Designing a minibinder against a copper(I)-binding protein

The target is a copper(I)-binding protein from the bacterial order Hyphomicrobiales. The site is a patch of strands and adjoining loops, where methionine, proline and valine offer nonpolar surface and several arginines add positive charge. The binder is a helical miniprotein of 80 residues.

Target sequence: MIDRRSLLAAPALLVTVPAFAHSYRHGDLMIGHAWCLPSEGATTRAFMPLAVVQDQPDALVSARTEAAEAVEFRPVAGGPAAPRWDIVPRRPIGMRSDGPHLLLTGLKRPLKVRDRFPLTLVFQRNGAKEVEVWVERAPYST

Starting binder: QEIDIEELVEIDFKDIDLYDFKQMFSHYLKELAEQGKLSRKIFKEIIEEKKKRGKISDEIYESLKYDGSFFDDFYESVKQ

The predicted pose of the binder on its target:
Amino acid sequence: MIDRRSLLAAPALLVTVPAFAHSYRHGDLMIGHAWCLPSEGATTRAFMPLAVVQDQPDALVSARTEAAEAVEFRPVAGGPAAPRWDIVPRRPIGMRSDGPHLLLTGLKRPLKVRDRFPLTLVFQRNGAKEVEVWVERAPYST
Amino acid sequence: QEIDIEELVEIDFKDIDLYDFKQMFSHYLKELAEQGKLSRKIFKEIIEEKKKRGKISDEIYESLKYDGSFFDDFYESVKQ
Repeated sequence: MIDRRSLLAAPALLVTVPAFAHSYRHGDLMIGHAWCLPSEGATTRAFMPLAVVQDQPDALVSARTEAAEAVEFRPVAGGPAAPRWDIVPRRPIGMRSDGPHLLLTGLKRPLKVRDRFPLTLVFQRNGAKEVEVWVERAPYST
Repeated sequence: QEIDIEELVEIDFKDIDLYDFKQMFSHYLKELAEQGKLSRKIFKEIIEEKKKRGKISDEIYESLKYDGSFFDDFYESVKQ
């Protein structure tokens, strides 16, 4: 019985760490760490894992940021921009440079490693959520 | 609201890299731990069943099988 009280000191941990660190819970969505490649050009690719927690689908229907003129969805590597990105139960979306990604176009400034900027994601069912994007080097560049 | 073990086994992480997997999977493990349903034995059973059902990549499976630090670090974090 003592451990239940001590174990549930989690409220203090929730206050200090997860508020805006690297992952988010938004309604029944789980949004993992958002990051993008550095760029001195007009575009960059951005990544975050996405999942619905319950047995009800959602979709990413738009995204915007002050850092770029537009955000495109590229759910198929090498494929066209998609108007939406469906998120189905039990199928988390993973994003990577040589796979599914967000494409930021018309970058308004260079993006350097350690830069951060807000990105607003709009979901059909769960609504809008602002996340912080971290500019990072890819961990396994090829 | 409660995640049971079968639901957790069925979540398909095959397209998720190791870093994202550790972030996302830790959330579900925390739910099990808060219900008093998590142990190293149960964790290993979940990972083996996910491998059997094709719900994690070989990269993730190999990392978790040969490096016990993920579960140890997670378990210490929720035990506190």

At the outset, the binder's second helix lies against target M30, H33, P49, L50 and V53, while the binder loop from I11 to I16 runs along target R90, R91 and P92. All structures and binding effects here come from computed models of the complex, with nothing measured. Each trial mutates the parent sequence, meaning the best binder so far, and is compared with it.

1. All told, the K30F variant is predicted to bind the target about as well as the parent sequence. Binder K30, in helix 2, has no stable partner, whereas phenylalanine reaches target F20. Binder Q23 also gains a hydrogen bond to the backbone of target A21. Pairing aromatic rings is reasonable chemistry, but it brings no clear benefit here, and lysine stays.

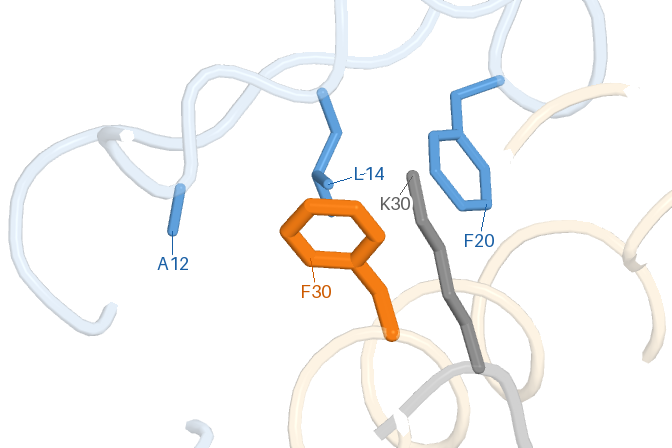
K30F near target A12, L14 and F20, with the old side chain in gray, the new one in orange and target residues in blue. Here and below, any dashes link polar atoms that lie close in one sampled model; the text follows the consensus of the predictions, so the two can differ.

2. The mutation is I11T; predicted binding is enhanced. Both isoleucine and threonine at this loop position rest against target R90 and P92, though the binder shifts on the target. A smaller, more polar branched side chain may suit a spot beside arginine, but the unchanged partners leave the cause uncertain. I11T joins the parent sequence.

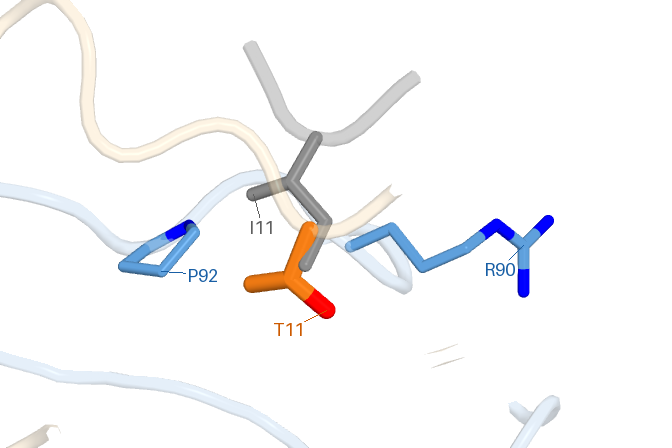
I11T beside target R90 and P92.

3. Consider S69D, which tends to leave modelled binding alone. Neither serine nor aspartate at this helix 5 position keeps in touch with the target, so the new charge has no direct partner there. Binder F74 picks up a contact with target F20, to no evident effect. The mutation is not kept.

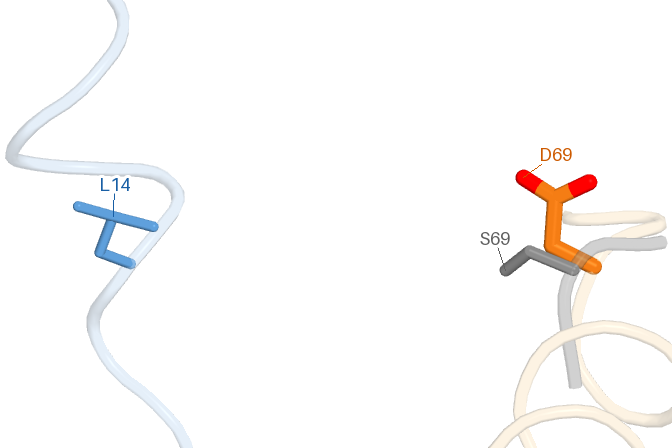
S69D with target L14.

4. Predicted affinity for the Q1T variant goes up. The binder's N-terminal glutamine hydrogen-bonds to target R25 and the G27 backbone, and lies against target D28 and Q54. Threonine keeps an R25 bond and the Q54 contact, and adds a backbone hydrogen bond to R25. The binder also repositions: its E2 backbone bonds to target Q54, while its E7 meets target V53 and bonds to the Q54 backbone. The shorter residue plausibly lets this whole segment settle better. Q1T is carried forward.

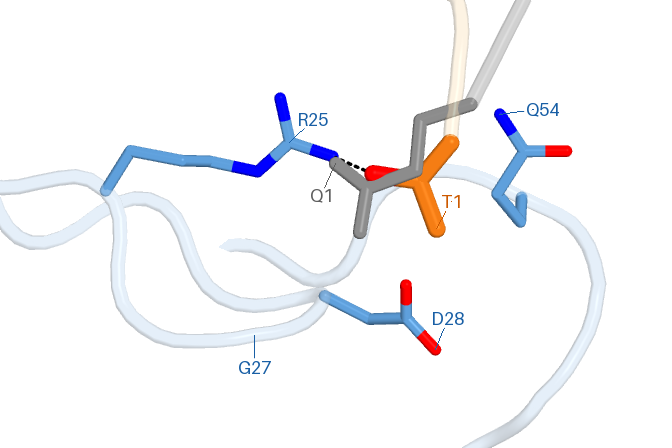
Q1T among target R25, G27, D28 and Q54.

5. All told, the K50M variant binds much like the parent sequence in the prediction. This helix 3 position is off the interface with either side chain. Elsewhere, binder I16 gains target I93, binder E2 and E7 lose their hydrogen bonds to target Q54, and binder Y19 leaves target W35. These indirect changes make little net difference, and K50 remains.

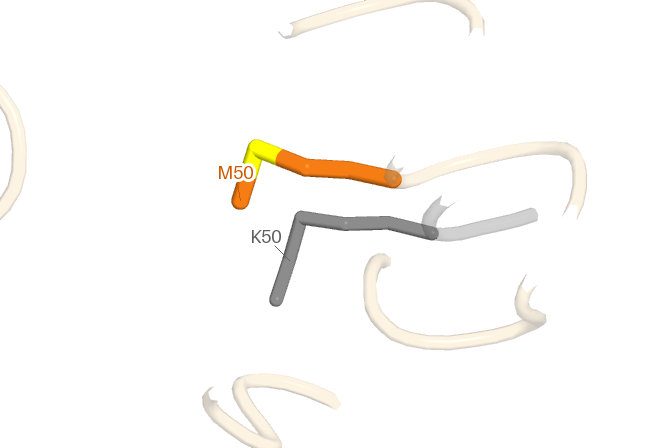
K50M, with no target residue near enough to show.

6. The mutant is E2H/I3L/Y19W; computed binding is diminished. In the N-terminal loop, histidine only grazes target Q54, where E2 makes a backbone hydrogen bond. Leucine only brushes target V53, where I3 sits against both V53 and M30. In helix 2, tryptophan gives up the tyrosine's contacts with target W35 and P139. Binder T1 also loses its backbone bond to target R25, and binder E7 its V53 contact and Q54 backbone bond. The loosened N-terminus and the bulkier ring could each contribute, and all three mutations are dropped.

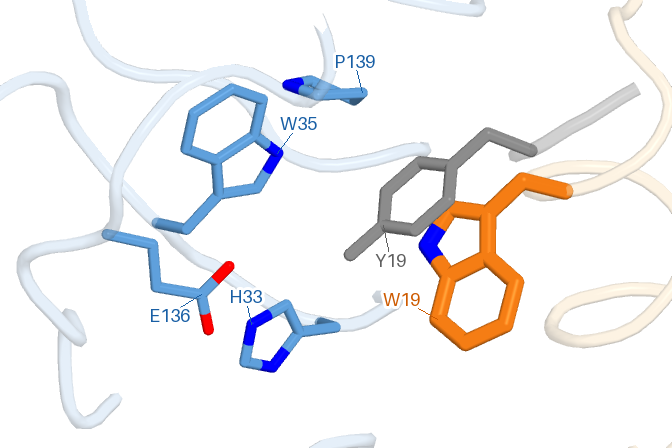
Y19W with target H33, W35, E136 and P139.

7. Consider H27M/Y28M/R53K, which improves predicted binding. In helix 2, binder H27 lies against target Y24, R25 and M30, while its replacement meets target S23, M30 and I31. Binder position 28 touches target M30 before and after, and binder position 53, in helix 3, stays off the interface. Binder E7 gains a hydrogen bond and packing with target Q54 as binder T1 lets go of it. Flexible, nonpolar methionines may fit these strands better than rigid rings, although no mutation is tested alone. All three enter the parent sequence.

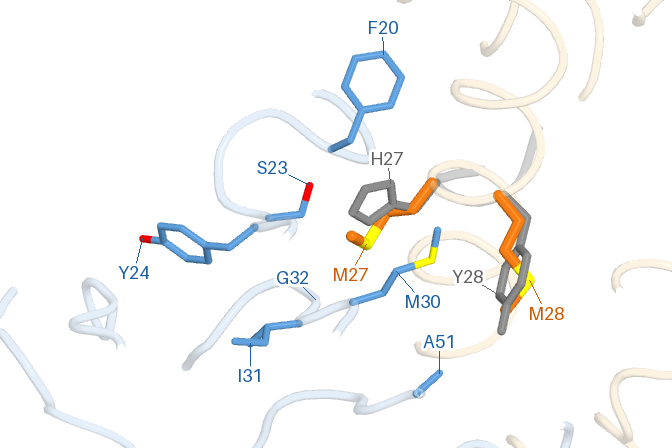
H27M and Y28M with target residues including S23, Y24, M30 and I31.

8. Predicted affinity for the M24I variant stays about the same. Binder M24, in helix 2, nestles among target M30, P49, L50 and A51, and isoleucine retains all but L50. Binder M27 trades target I31 for Y24, while binder T1 loses its backbone bond to target R25 and binder E7 its packing against target Q54. The nonpolar patch seems to accept either hydrophobic shape. M24 is retained.

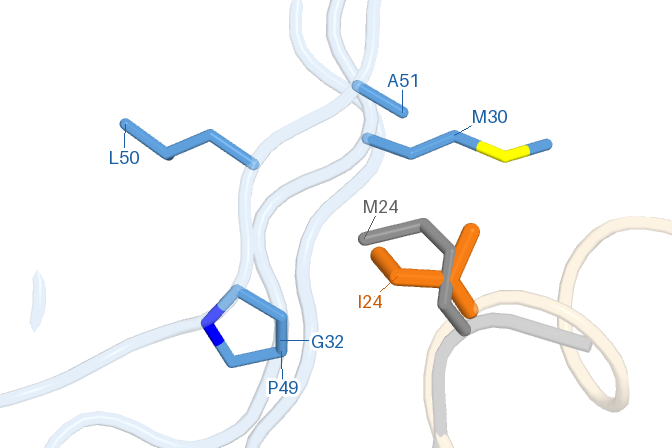
M24I among target M30, G32, P49, L50 and A51.

9. All told, the I16F/E76N/S77R variant is expected to bind the target about equally well. Phenylalanine extends the loop contact of I16 from target P92 to P49, I93 and G94 too. In helix 5, position 76 stays unengaged, and arginine leans on target F20, which serine only skims. The binder shifts, however, and its D17 loses a salt bridge to target R96. That loss may offset the extra packing, and the set is not adopted.

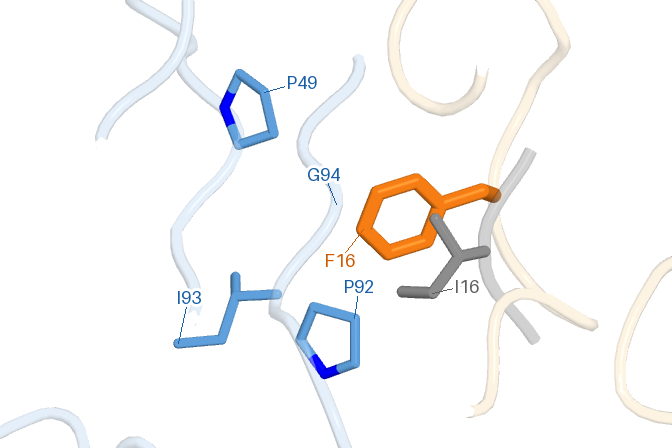
I16F beside target P49, P92, I93 and G94.

10. The mutation is S26I; predicted binding is essentially preserved. Serine in helix 2 makes only glancing contact with target A19 and F20. Isoleucine settles against the F20 ring, as a larger hydrophobic group can, while binder M24 loses target L50. Once again, more contact with F20 brings no clear gain, so S26 stays.

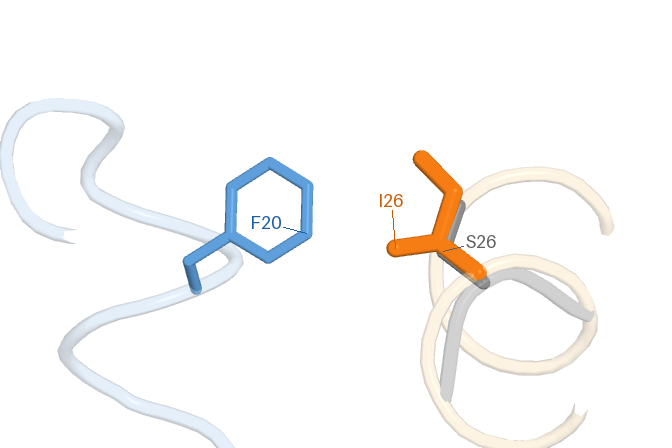
S26I beside target F20, with the old binder overlaid on the new pose.

11. Consider I16V, which tends to leave computed binding where it is. Valine is one carbon smaller but still reaches target P92 from the loop, and binder D12 gains contact with target R91. Together with trial 9, this suggests that position 16 accepts nonpolar side chains of quite different sizes. The parent sequence keeps isoleucine.

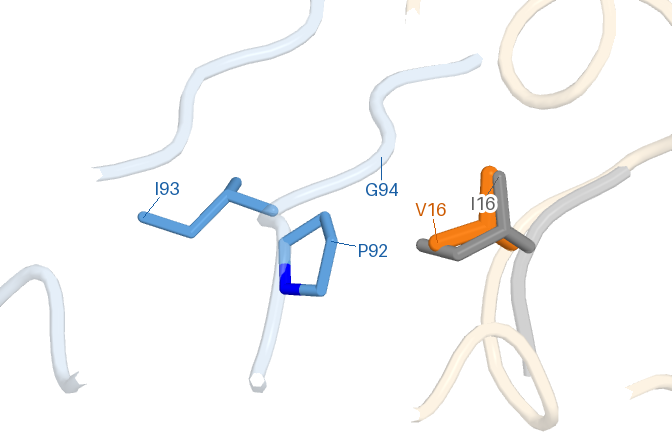
I16V near target P92, I93 and G94.

12. Predicted affinity for the E31H variant goes down. Binder E31, in helix 2, forms a salt bridge with target R25 and lies against target M30. Histidine, mostly neutral, scarcely reaches R25 and loses M30. The binder moves, and its E7 gives up a hydrogen bond and packing with target Q54. The missing charge pair is a likely cause, and glutamate stays.

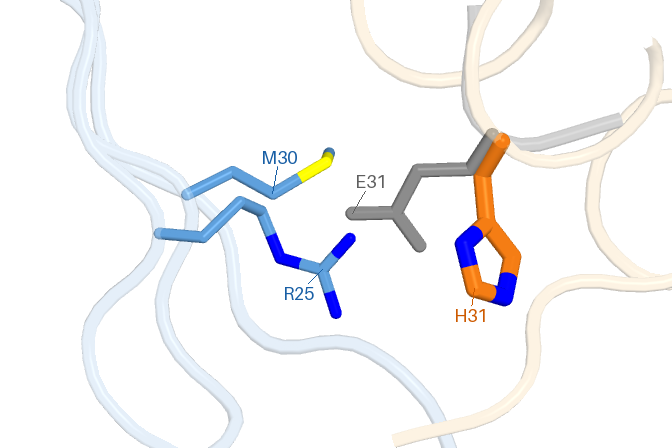
E31H with target R25 and M30.

13. All told, the D20Y variant is predicted to bind the target far more weakly. Binder D20, in helix 2, touches target P49 and hydrogen-bonds to the backbone of target M95. Tyrosine makes both interactions too, adding a hydrogen bond to target W35 and contact with G94 and M95, while binder T1 regains target Q54. These contacts do not explain the drop. The ring may be too bulky, or the negative charge may matter near target R96. D20Y is discarded.

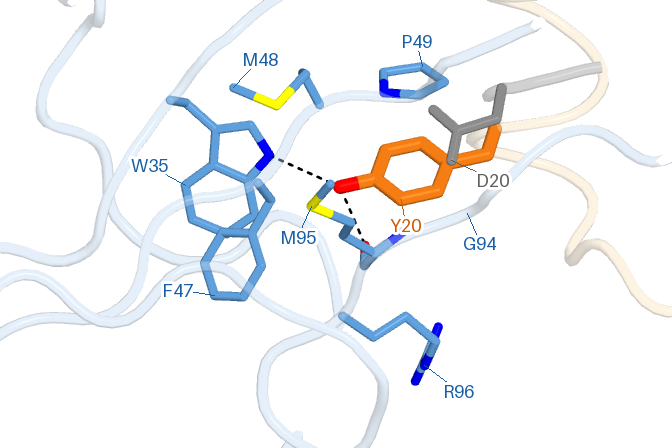
D20Y among target residues including W35, P49, G94, M95 and R96.

14. The mutant is D4K/F13Y/K30R; modelled binding is diminished. In the binder's loops, lysine loses the faint contact of D4 with target Q54, and tyrosine rests on target P92 as F13 does. In helix 2, K30 by now touches target F20, but arginine does not. Binder E2 and E7 also lose hydrogen bonds to Q54, along with E7's packing there. Reversing a charge might unsettle the N-terminus, but the three effects cannot be separated. None of these mutations is kept.

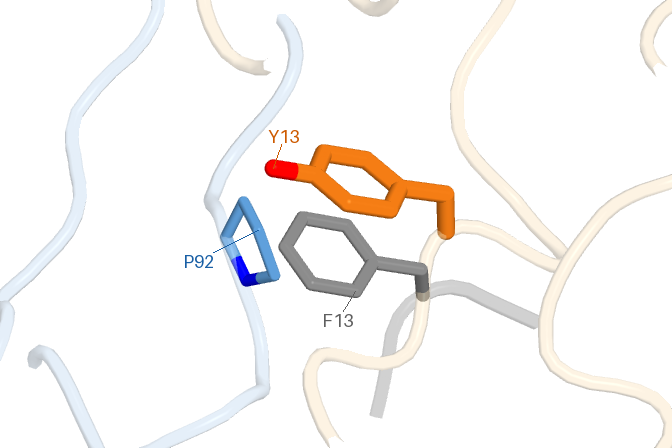
F13Y beside target P92.

15. Consider V9I, which has little effect on predicted binding. Neither residue at this helix 1 position makes a lasting contact with the target, so the extra carbon presumably has nothing to add to the interface. V9 remains.

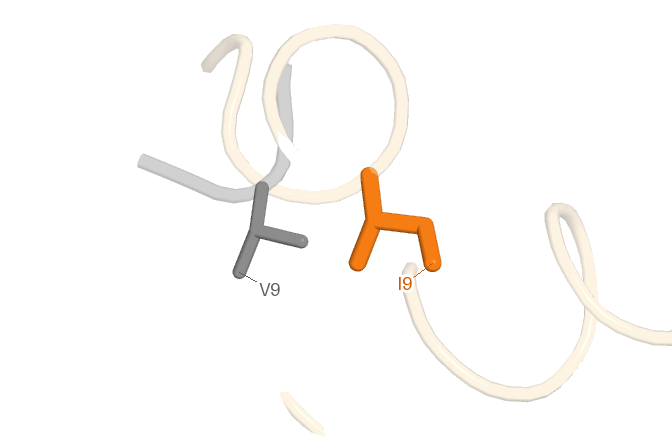
V9I, with no target residue within drawing distance.

16. Predicted affinity for the K30S variant stays roughly level. Serine, like lysine, touches target F20 from helix 2, while the binder shifts and its M27 gains target Y24. Since phenylalanine is also tolerated in trial 1, neither the length nor the charge of lysine appears essential. The parent sequence is unchanged.

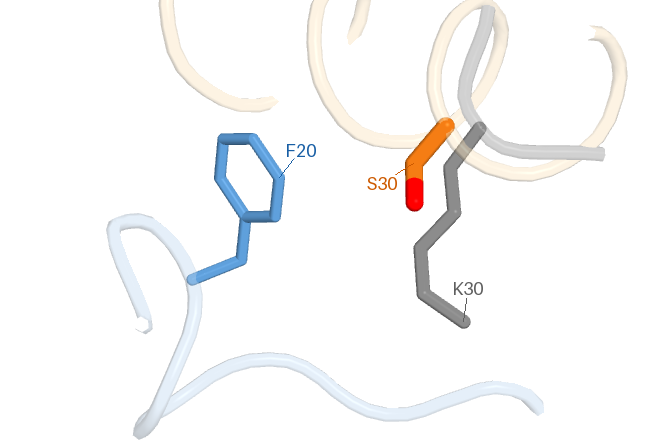
K30S next to target F20.

17. All told, the D4S variant shows about the same computed binding as the parent sequence. This loop position loses its marginal contact with target Q54, and binder E7 no longer packs there either. Removing the negative charge thus seems harmless, though that does not tell us whether the lysine of trial 14 is. D4 stays.

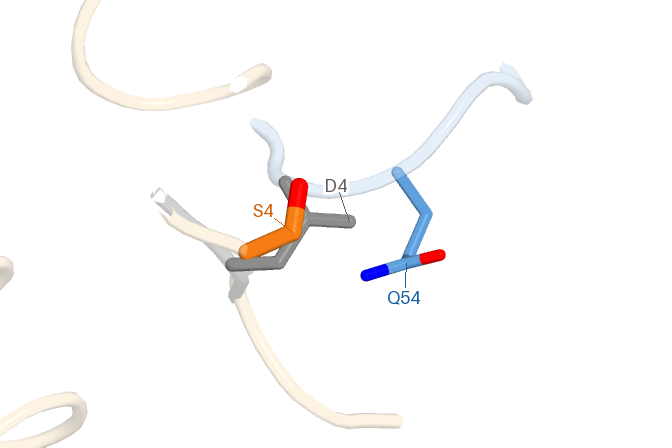
D4S near target Q54.

18. The mutation is E7R; predicted binding is largely preserved. Glutamate in helix 1 lies against target V53 and Q54, with hydrogen bonds to the Q54 side chain and backbone. Arginine exchanges all this for a salt bridge with target D55, while approaching the like charge of target R90. Binder I16 also gains target I93. The new interactions may balance the lost ones, and E7R is not carried forward.

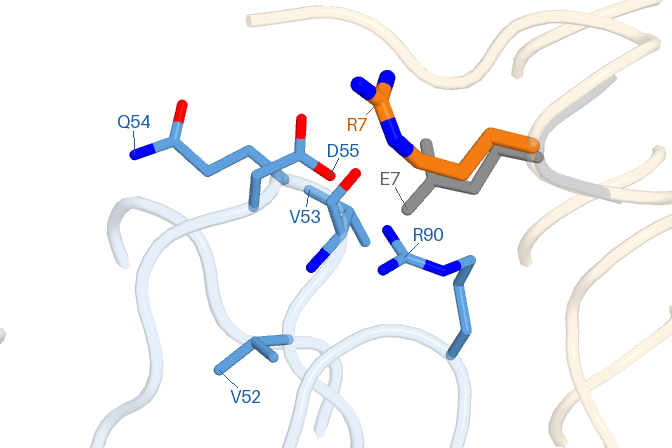
E7R with target V52, V53, Q54, D55 and R90.

The best design is the parent sequence established in trial 7, which carries Q1T/I11T/H27M/Y28M/R53K. It is predicted to bind far better than the starting binder, and its interface is modelled with confidence.

Final binder: TEIDIEELVETDFKDIDLYDFKQMFSMMLKELAEQGKLSRKIFKEIIEEKKKKGKISDEIYESLKYDGSFFDDFYESVKQ

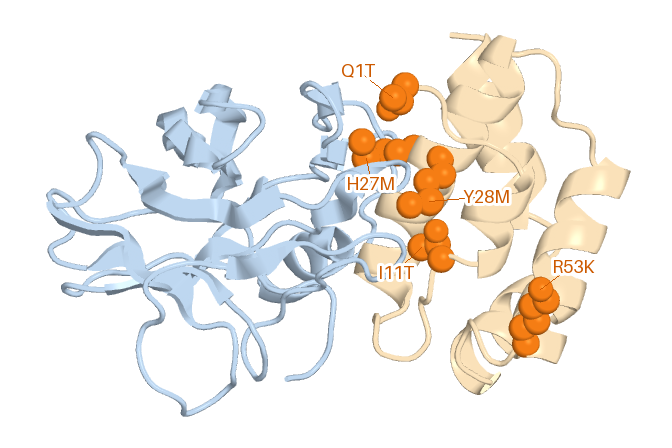
The final complex, with the target in pale blue, the binder in pale orange and side chains that differ from the start as orange spheres.

So what does this target want from a binder? The predictions favor a helix with a nonpolar face over target M30. Binder M24, M27 and M28 supply it, with M24 also reaching target P49, L50 and A51. Isoleucine serves about equally at position 24, and the evidence for methionine at 27 and 28 comes from a combined change. Along the same helix, binder Y19 meets target W35 and P139, and binder Q23 bonds to the backbone of target H33.

On either side of that face, the models favor acidic residues: aspartate at binder position 20, by the backbone of target M95, and glutamate at 31, paired with target R25. Beyond the helix, they prefer threonine to the starting residues at binder position 1, beside target R25 and D28, and at 11, against target R90 and P92. Binder F13 and I16 add nonpolar cover for P92, while binder D12 bonds backbone to backbone with R90.

The changes to avoid are tyrosine at binder position 20 above all, histidine at 31, and the combinations E2H/I3L/Y19W and D4K/F13Y/K30R. Extra packing against target F20 and single mutations away from the interface bring no clear predicted gain. Additional contacts are a poor guide by themselves, since D20Y adds them and suffers the largest predicted loss.